# Reading an antibody interface around a helix and its adjoining loop

The starting design is an antibody Fv, modelled with its binding loops gathered around the end of a target helix and the loop that follows. The target is a putative RNA-directed DNA polymerase from the 50 kb inversion clade, possibly just one domain of it.

Target sequence: MSKFDIEKFDGKISFSIWRVQMRVVLIQSRLKKVLDGKSKKPTSMTDDQWDELDEKTLSSIQLCLSNEVLLEVANKETVAALWLKLETLYMT

Starting design: VH: QVQLQQSGAELMKPGASVKISCKSTGYSLSSYNVEWIKQRPGHGLEWIGEIQPLLGTNNYNEKFKGKATFTADTSSNTAYMQLSSLTFEDSAVYYCARTEILNDTLYILYWGQGTSVTVSS VL: DIVMTQSPSSLSASLGGRVTITCKASQDVGDDLGWYQHRPGKGPRLLIHYTSDLQPGIPSRFSGGGSGRDYSFNISNLEPEDIATYYCLQGDDGYTFGGGTKLEIK

Predicted structure:
């Protein structure tokens, strides 16, 4: 299981700063397209390959969340859905 | 100022291994991808792979799996590439380089000076 | 794997002239396309990122464009310092350099 070297988001630190840092990690890890969702899947990649990448990325992002925040988004099954929920809950 | 300083030229025998160092200054090695690039005489640039410190992994071009191995020492801010089982086709200039994020995408922006490896019998 | 087919492999042009170099990707790489200059005795240098965006300090006589799978790079008002090999680079899935274009000035 891969894990990112980033401070956990706990709902108390600035989400806007943590969001920028997480985007940097995802871009450097070549995972930004997973964040943007399945519409960005390369045509050379199968749906199964995409799902595996999405699942691994989802798990890695979840490890960057405190237990309290994780409970709010634990039912999200894709990176795009989890990210949208985080933005809905904490952006503003 | 960001700089990458590579180790000096290597003269090697077939079958040996060589380790090239890439010392970074002006930034932390732990925060940015480090790319490795090969250029054989009379040939173009070829991407070998990268160290991805924020993911804690390495990403290799399939062609170089088993040939190249990357390591890093954060205390000395130095990245390494080891080439194993050297052949004549491994004779090349090898670059380390660092990425930068520009417009939410990755580009190779800072380059080392290159390390010449010559494999001869 | 994404293949980048760069044309031509070599060019000879006159001072003050104009050249065009193309790269064709085996699949859509979007705007993850950069152009690099590699002068003899120096390390490669990024000239253009994001298909068309000039790096700071790069003269406006360099330009890039294209979309989808077809990309172009242009140099106008050729100067002696432009003698180099030029490469496209895709960064959408790993990195793939084009085969390079060696530019000579006659």
């Amino acid at each position: 299981m891969s894990k990112f070297d980033i401070e956990k988001f706990d709902g108390k630190i600035s989400f806007s700063i943590w969001r920028v840092q997480m985007r940097v990690v995802l871009i450097q890890s070549r995972l930004k397209k997973v964040l943007d969702g399945k519409s960005k899947k390369p045509t050379s990649m199968t749906d199964d390959q995409w799902d595996e990448l999405d699942e691994k990325t989802l798990s890695s992002i979840q490890l960057c969340l405190s237990n309290e925040v994780l409970l709010e988004v634990a039912n999200k099954e894709t990176v795009a859905a989890l990210w949208l929920k985080l933005e809905t809950l904490y952006m503003t | 100022q960001v700089q990458l300083q590579q180790s000096g030229a290597e003269l090697m025998k077939p079958g040996a291994s060589v380790k090239i160092s890439c010392k970074s200054t002006g930034y932390s090695l732990s925060s940015y991808n480090v790319e490795w690039i090969k250029q054989r005489p009379g040939h173009g640039l070829e991407w070998i792979g990268e160290i991805q410190p924020l993911l804690g992994t390495n990403n290799y071009n399939e062609k170089f799996k088993g040939k190249a191995t990357f390591t890093a020492d954060t205390s000395s801010n130095t990245a390494y590439m080891q080439l194993s089982s050297l052949t004549f086709e491994d004779s090349a200039v090898y670059y380390c380089a660092r990425t930068e994020i520009l417009n939410d995408t990755l580009y190779i922006l800072y380059w080392g000076q290159g390390t010449s490896v010559t494999v001869s019998s | 794997d994404i293949v980048m087919t760069q044309s031509p492999s070599s060019l000879s042009a006159s001072l003050g002239g104009r050249v065009t170099i193309t790269c064709k990707a085996s699949q859509d790489v979007g705007d993850d396309l950069g152009w690099y200059q590699h002068r003899p005795g120096k390390g490669p240098r990024l000239l253009i990122h994001y298909t068309s965006d000039l790096q700071p300090g790069i003269p406006s006589r360099f330009s890039g464009g294209g979309s989808g799978r077809d990309y172009s790079f242009n140099i106008s008002n050729l100067e002696p310092e432009d003698i180099a090999t030029y490469y496209c680079l895709q960064g959408d899935d790993g990195y793939t350099f084009g085969g390079g274009t060696k530019l000579e000035i006659k």

Numbering runs sequentially along each chain, without an antibody numbering scheme. Every structure and every change in binding here is a computer prediction, not a measurement.

Heavy-chain Leu54, Leu55, Ile101 and Leu106 cover the target's helix from Val24 to Ser29. Heavy-chain Asn33 and Thr99 hydrogen-bond to target Gln28. Three salt bridges join heavy-chain Asp104 to target Arg23, heavy-chain Glu50 to target Arg30, and light-chain Asp92 to target Lys33.

Each mutant is built on and compared with the reference, the best design so far, which is initially the starting design.

## The helix face and its borders

Q: What does heavy-chain Tyr32→Ser/Ile101→Phe do?

A: Predicted affinity falls. In the reference, Ile101 nestles against target Val24, Ile27 and Gln28, while Tyr32 only grazes Gln28. The mutant cannot be placed reliably. A rigid ring may fit poorly where a branched side chain sat, but the two replacements cannot be separated.

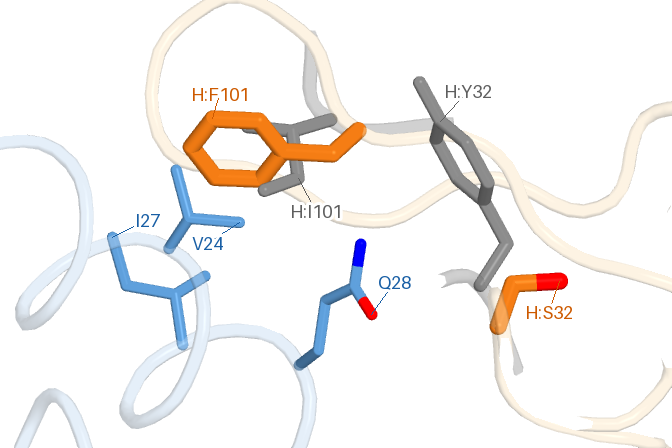
Heavy-chain Ile101→Phe and Tyr32→Ser with target Val24, Ile27 and Gln28; close-ups show old side chains in gray, new ones in orange and target residues in blue. Each close-up shows one of several predicted models, with close polar atoms joined by dashes; the discussion ignores those that don't recur across predictions.

Q: How does heavy-chain Leu54→Phe with light-chain Gly94→Thr fare?

A: It is predicted to be neutral. Phe54 rests on target Val25 and Gln28 as leucine did, suggesting room for either hydrophobic shape. Thr94, like glycine, hardly reaches target Arg30. Light-chain Asp92 loses its bonds to target Lys33 at no evident net cost.

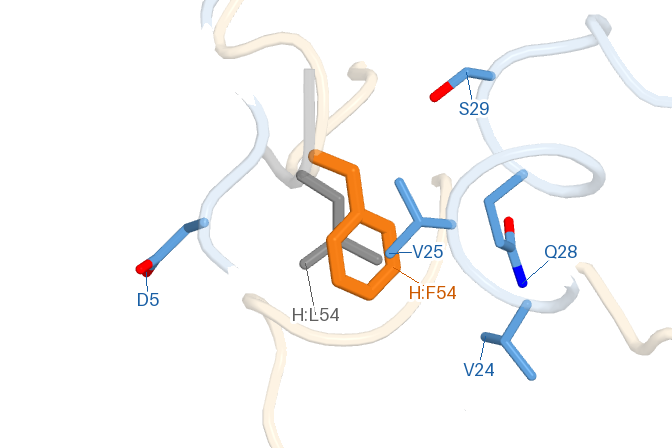
Heavy-chain Leu54→Phe near target Val25, Gln28 and Ser29.

Q: What about heavy-chain Tyr32→Arg with light-chain Gln27→Ser?

A: Predicted affinity is about the same. Arg32 lies more closely against target Gln28 than tyrosine did, while Ser27 gives up a faint touch on target Pro42 and Ser44. These peripheral changes may be unimportant, or may cancel.

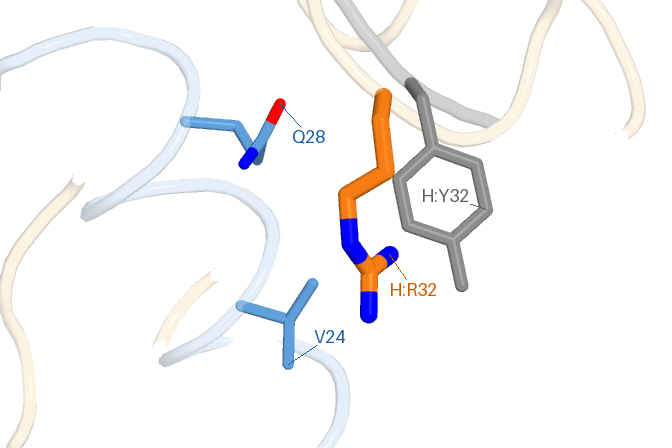
Heavy-chain Tyr32→Arg with target Val24 and Gln28.

## Around target Gln28

Q: What follows from heavy-chain Asn33→Ser with light-chain Gly94→Ala?

A: The mutant is less likely to bind, by the model. Asn33 hydrogen-bonds to the backbone of target Gln28, and the shorter serine does not, a plausible cause of the loss. Ala94 remains marginal to target Arg30. Nearby, heavy-chain Tyr32 settles against Gln28 as Leu54 leaves it for target Phe4.

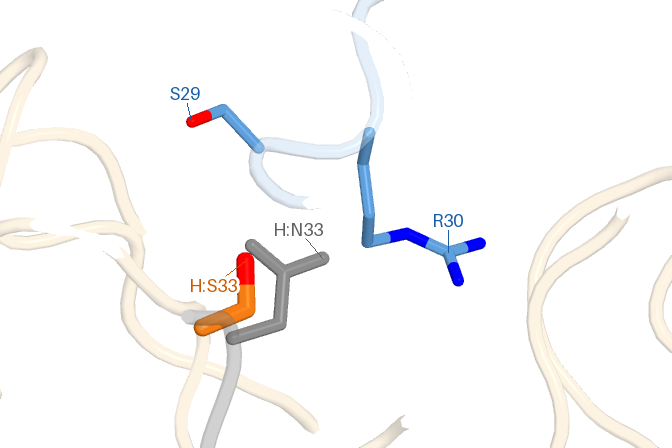
Heavy-chain Asn33→Ser with target Ser29 and Arg30, the old binder laid onto the new pose.

Q: How does heavy-chain Thr99→Tyr with light-chain Gly94→Glu compare?

A: This is a predicted loss. Tyr99 keeps the hydrogen bond to target Gln28 and adds packing, but heavy-chain Leu106 loses touch with Gln28, perhaps crowded by the ring. Glu94 forms no salt bridge with target Arg30, and light-chain Asp92 again releases target Lys33.

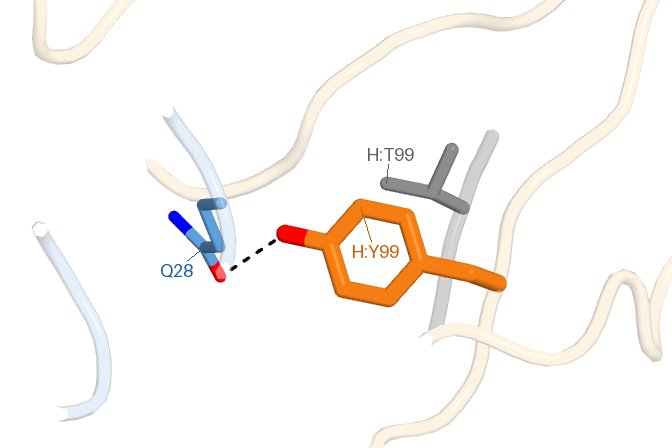
Heavy-chain Thr99→Tyr with target Gln28.

Q: What happens with heavy-chain Gln52→Ser and light-chain Gln27→Ser?

A: Predicted affinity is lower. Gln52 brushes target Gln28, Ser29 and Arg30, and Gln27 brushes target Pro42 and Ser44; neither serine keeps a steady contact. Ser27 also appeared in a neutral mutant, which casts some suspicion on Ser52. Elsewhere, new bonds to target Arg30 and Ser44 accompany lost contacts with Gln28 and Lys33, so the contacts give no clear explanation.

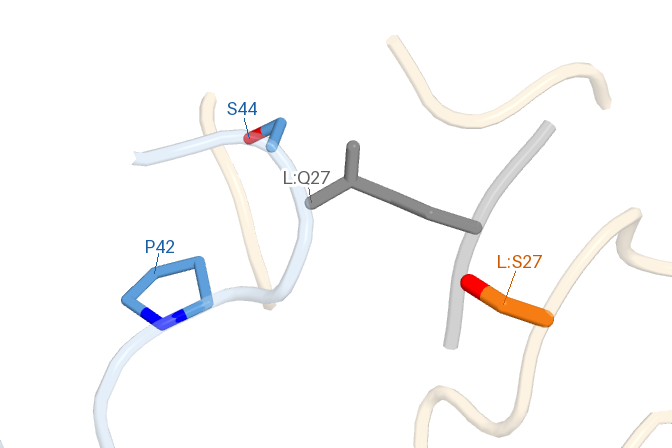
Light-chain Gln27→Ser with target Pro42 and Ser44.

## The helix and the Arg30 loop

Q: What is the effect of heavy-chain Ile101→Pro with light-chain Gly94→Ala?

A: Predicted affinity falls sharply. No dependable complex emerges, so the new contacts are unknown. Proline constrains the backbone and has less reach than isoleucine, which could spoil the fit against target Val24, Ile27 and Gln28. A contribution from Ala94 cannot be excluded.

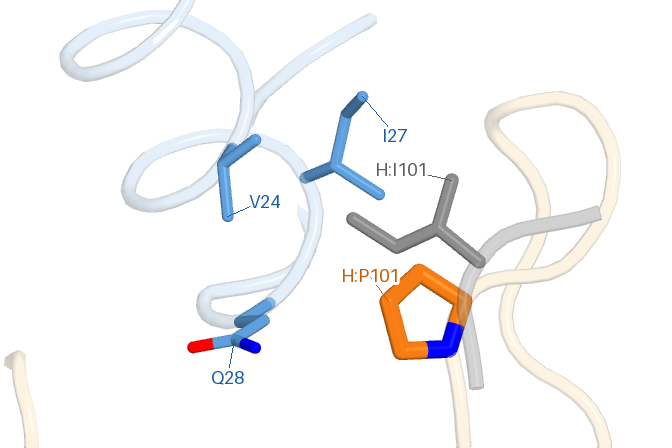
Heavy-chain Ile101→Pro with target Val24, Ile27 and Gln28.

Q: What comes of heavy-chain Leu55→Tyr with light-chain Gly94→Leu?

A: Predicted affinity rises, and this mutant becomes the reference. Leu55 lay against target Ser29 alone, whereas the broader tyrosine also covers Phe4 and Val25. Leu94 now lies along target Arg30, whose long side chain offers nonpolar surface. Either could help.

New hydrogen bonds link heavy-chain Gln52 to the target's Gln28 backbone and light-chain Asp93 to target Ser44, while heavy-chain Leu54 withdraws from Val25 and Gln28.

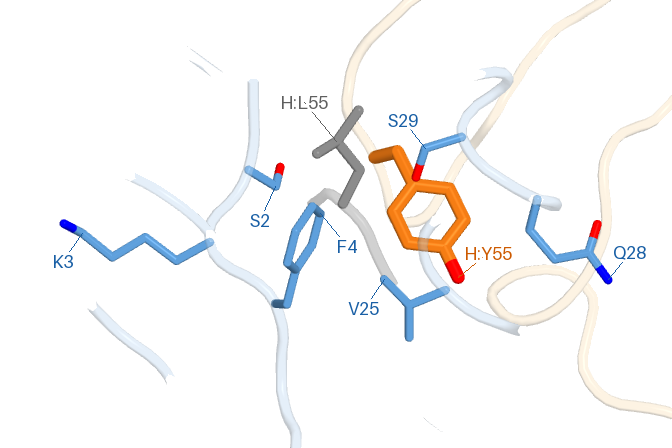
Heavy-chain Leu55→Tyr with target Phe4, Val25, Gln28 and Ser29.

Q: Where does heavy-chain Ser31→Thr/Tyr55→Lys lead?

A: Predicted affinity holds roughly level, and the reference stays. The binder adopts a different pose: Lys55 forms a salt bridge with target Asp47 in place of tyrosine's packing, and position 31 skims target Gln49 instead of Gln28. This therefore says little about lysine's fit in the original site.

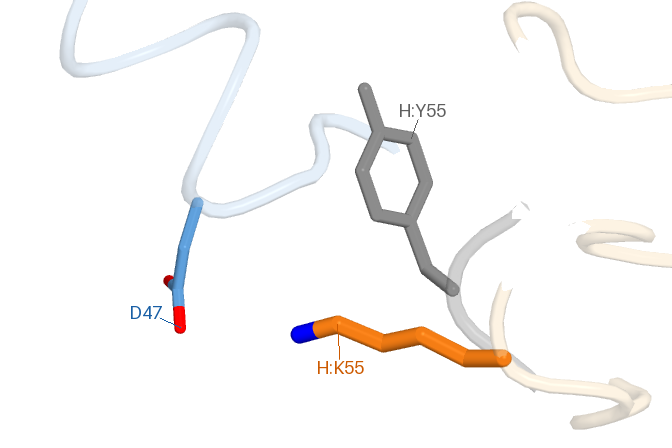
Heavy-chain Tyr55→Lys with target Asp47, the old binder laid onto the new pose.

Q: What does heavy-chain Ser31→Leu with light-chain Tyr95→Arg do?

A: It is predicted to be deleterious. Tyr95 sits against target Arg30, and arginine puts another positive charge there, so repulsion is a likely cause. Heavy-chain Leu106 and light-chain Leu94 both lose their packing with Arg30. New backbone hydrogen bonds, from Leu31 to target Gln28 and light-chain Gly91 to Arg30, apparently do not compensate.

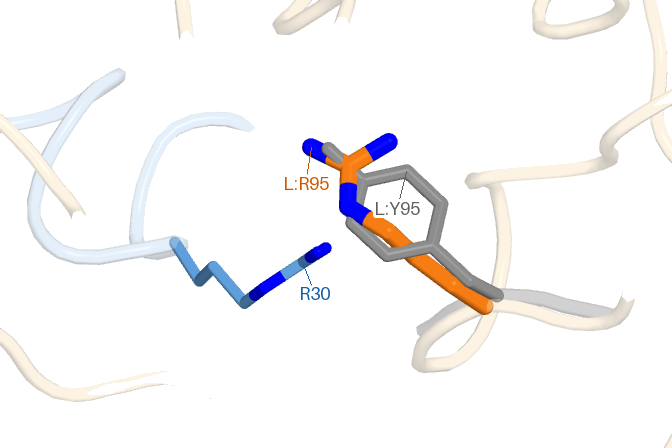
Light-chain Tyr95→Arg with target Arg30.

## The charged rim and its neighbors

Q: How does light-chain Gly30→Asp/Gly91→Ala fare?

A: This is a predicted gain, and both replacements enter the reference. Neither glycine had a steady target contact in the previous reference. Asp30 now forms a salt bridge with target Lys40, while Ala91 stays out of contact. The charge pair is the simplest explanation, though Ala91 might steady its loop, where light-chain Tyr95 gains a hydrogen bond to target Arg30.

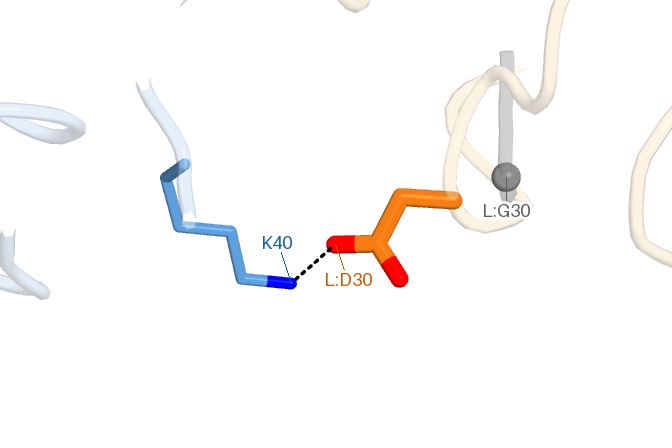
Light-chain Gly30→Asp with target Lys40.

Q: What about heavy-chain Ile101→Arg with light-chain Asp30→Pro?

A: Predicted affinity drops. Arg101 retains target Ile27 but loses Val24 and Gln28, and Pro30 gives up the salt bridge to target Lys40. Either could account for the result, since hydrophobic coverage and charge pairing are lost together.

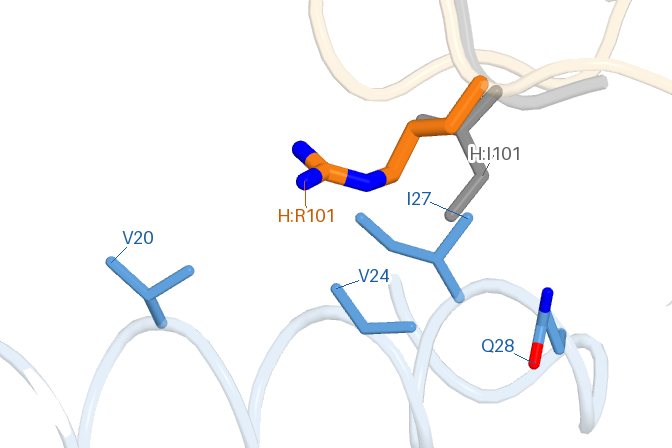
Heavy-chain Ile101→Arg with target Val24, Ile27 and Gln28.

Q: What results from heavy-chain Asp104→Trp/Leu106→Phe?

A: The mutant is far less likely to bind, by the model. In the reference, Asp104 pairs with target Arg23 and touches Ile27 and Lys32, while Leu106 fits against Ile27, Gln28 and Arg30. The mutant's placement is too uncertain to read. Losing the charge while adding bulky rings plausibly disrupts this close fit.

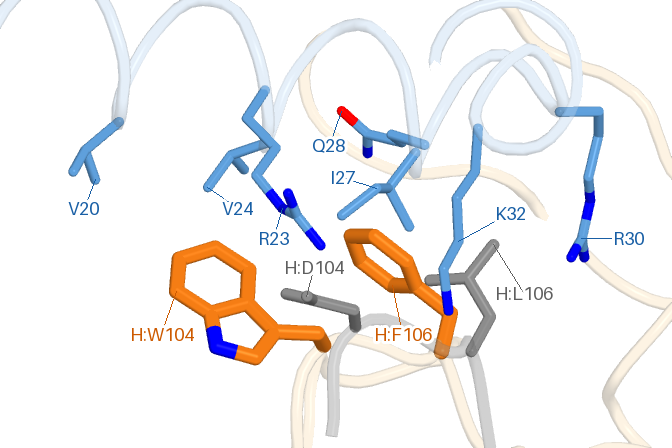
Heavy-chain Asp104→Trp and Leu106→Phe with target Arg23, Ile27, Gln28, Arg30 and Lys32.

## In and around the binding loops

Q: How does heavy-chain Leu109→Ala with light-chain Asp32→Glu compare?

A: Predicted affinity is essentially unchanged, so neither replacement is kept. Neither position holds a steady target contact before or after, which probably explains the tolerance. Heavy-chain Glu50 loses some packing against target Arg30.

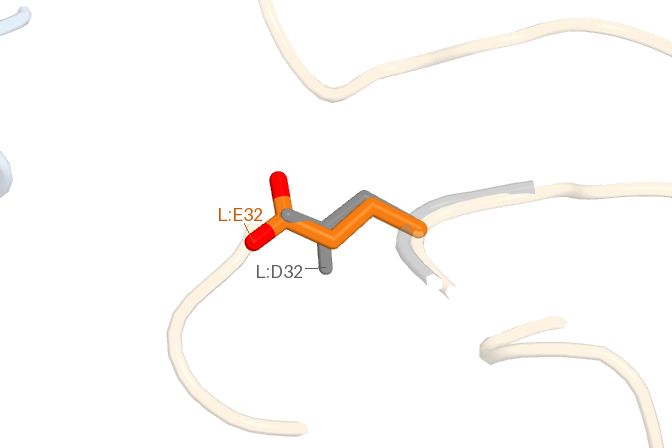
Light-chain Asp32→Glu, with no target residue close enough to draw.

Q: What happens with heavy-chain Asn33→Asp and light-chain Tyr95→His?

A: The predicted loss is large. Aspartate lacks asparagine's donor group, and the hydrogen bond to the target's Gln28 backbone disappears, along with the one from heavy-chain Gln52. His95 still hydrogen-bonds to target Arg30 but lacks tyrosine's packing. Both replacements may contribute.

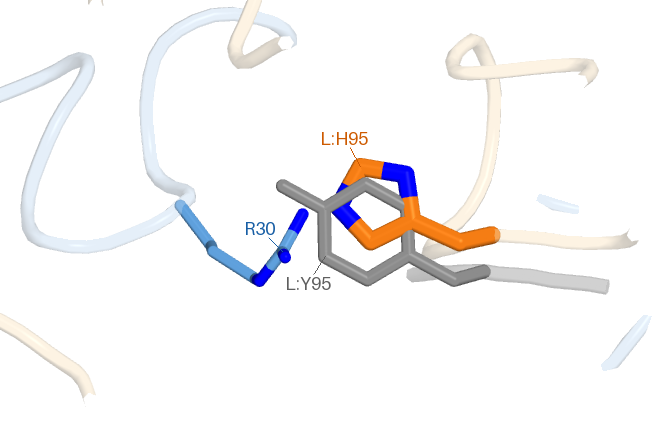
Light-chain Tyr95→His with target Arg30.

## What this target wants from a binder

The best design carries heavy-chain Leu55→Tyr and light-chain Gly30→Asp/Gly91→Ala/Gly94→Leu. Its predicted affinity is far higher than the starting design's, and its interface is modelled with confidence.

Final design: VH: QVQLQQSGAELMKPGASVKISCKSTGYSLSSYNVEWIKQRPGHGLEWIGEIQPLYGTNNYNEKFKGKATFTADTSSNTAYMQLSSLTFEDSAVYYCARTEILNDTLYILYWGQGTSVTVSS VL: DIVMTQSPSSLSASLGGRVTITCKASQDVDDDLGWYQHRPGKGPRLLIHYTSDLQPGIPSRFSGGGSGRDYSFNISNLEPEDIATYYCLQADDLYTFGGGTKLEIK

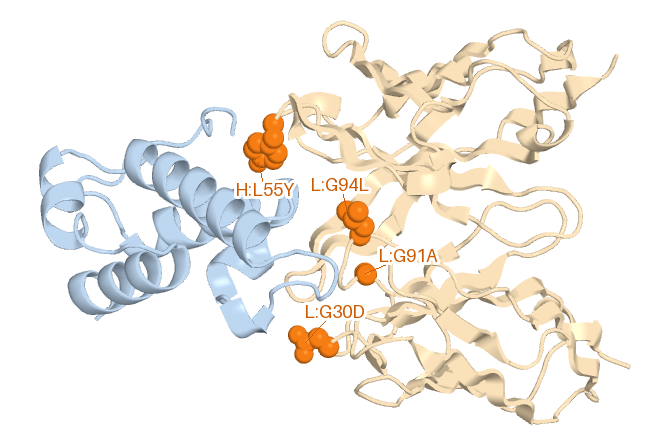
The whole final complex, with the target in pale blue, the binder in pale orange and side chains that differ from the start as orange spheres.

Because replacements came in pairs, the lessons for single positions are inferences. On the target's helix, the predictions favor branched hydrophobic side chains at heavy-chain 101 and 106, with a broad ring at heavy-chain 55 reaching target Phe4 and Val25. For the target's Gln28 backbone, they favor the amides of heavy-chain Asn33 and Gln52.

Around target Arg30, they favor charge pairing from heavy-chain Glu35 and Glu50, combined with packing from light-chain Leu94 and Tyr95. At the rim, they favor acidic side chains: heavy-chain Asp104 for target Arg23, light-chain Asp30 for target Lys40 and, less clearly, light-chain Asp92 for target Lys33.

The predictions argue against Phe, Pro or Arg at heavy-chain 101, Ser or Asp at heavy-chain 33, extra aromatic bulk at heavy-chain 99, 104 and 106, and Arg or His in place of light-chain Tyr95.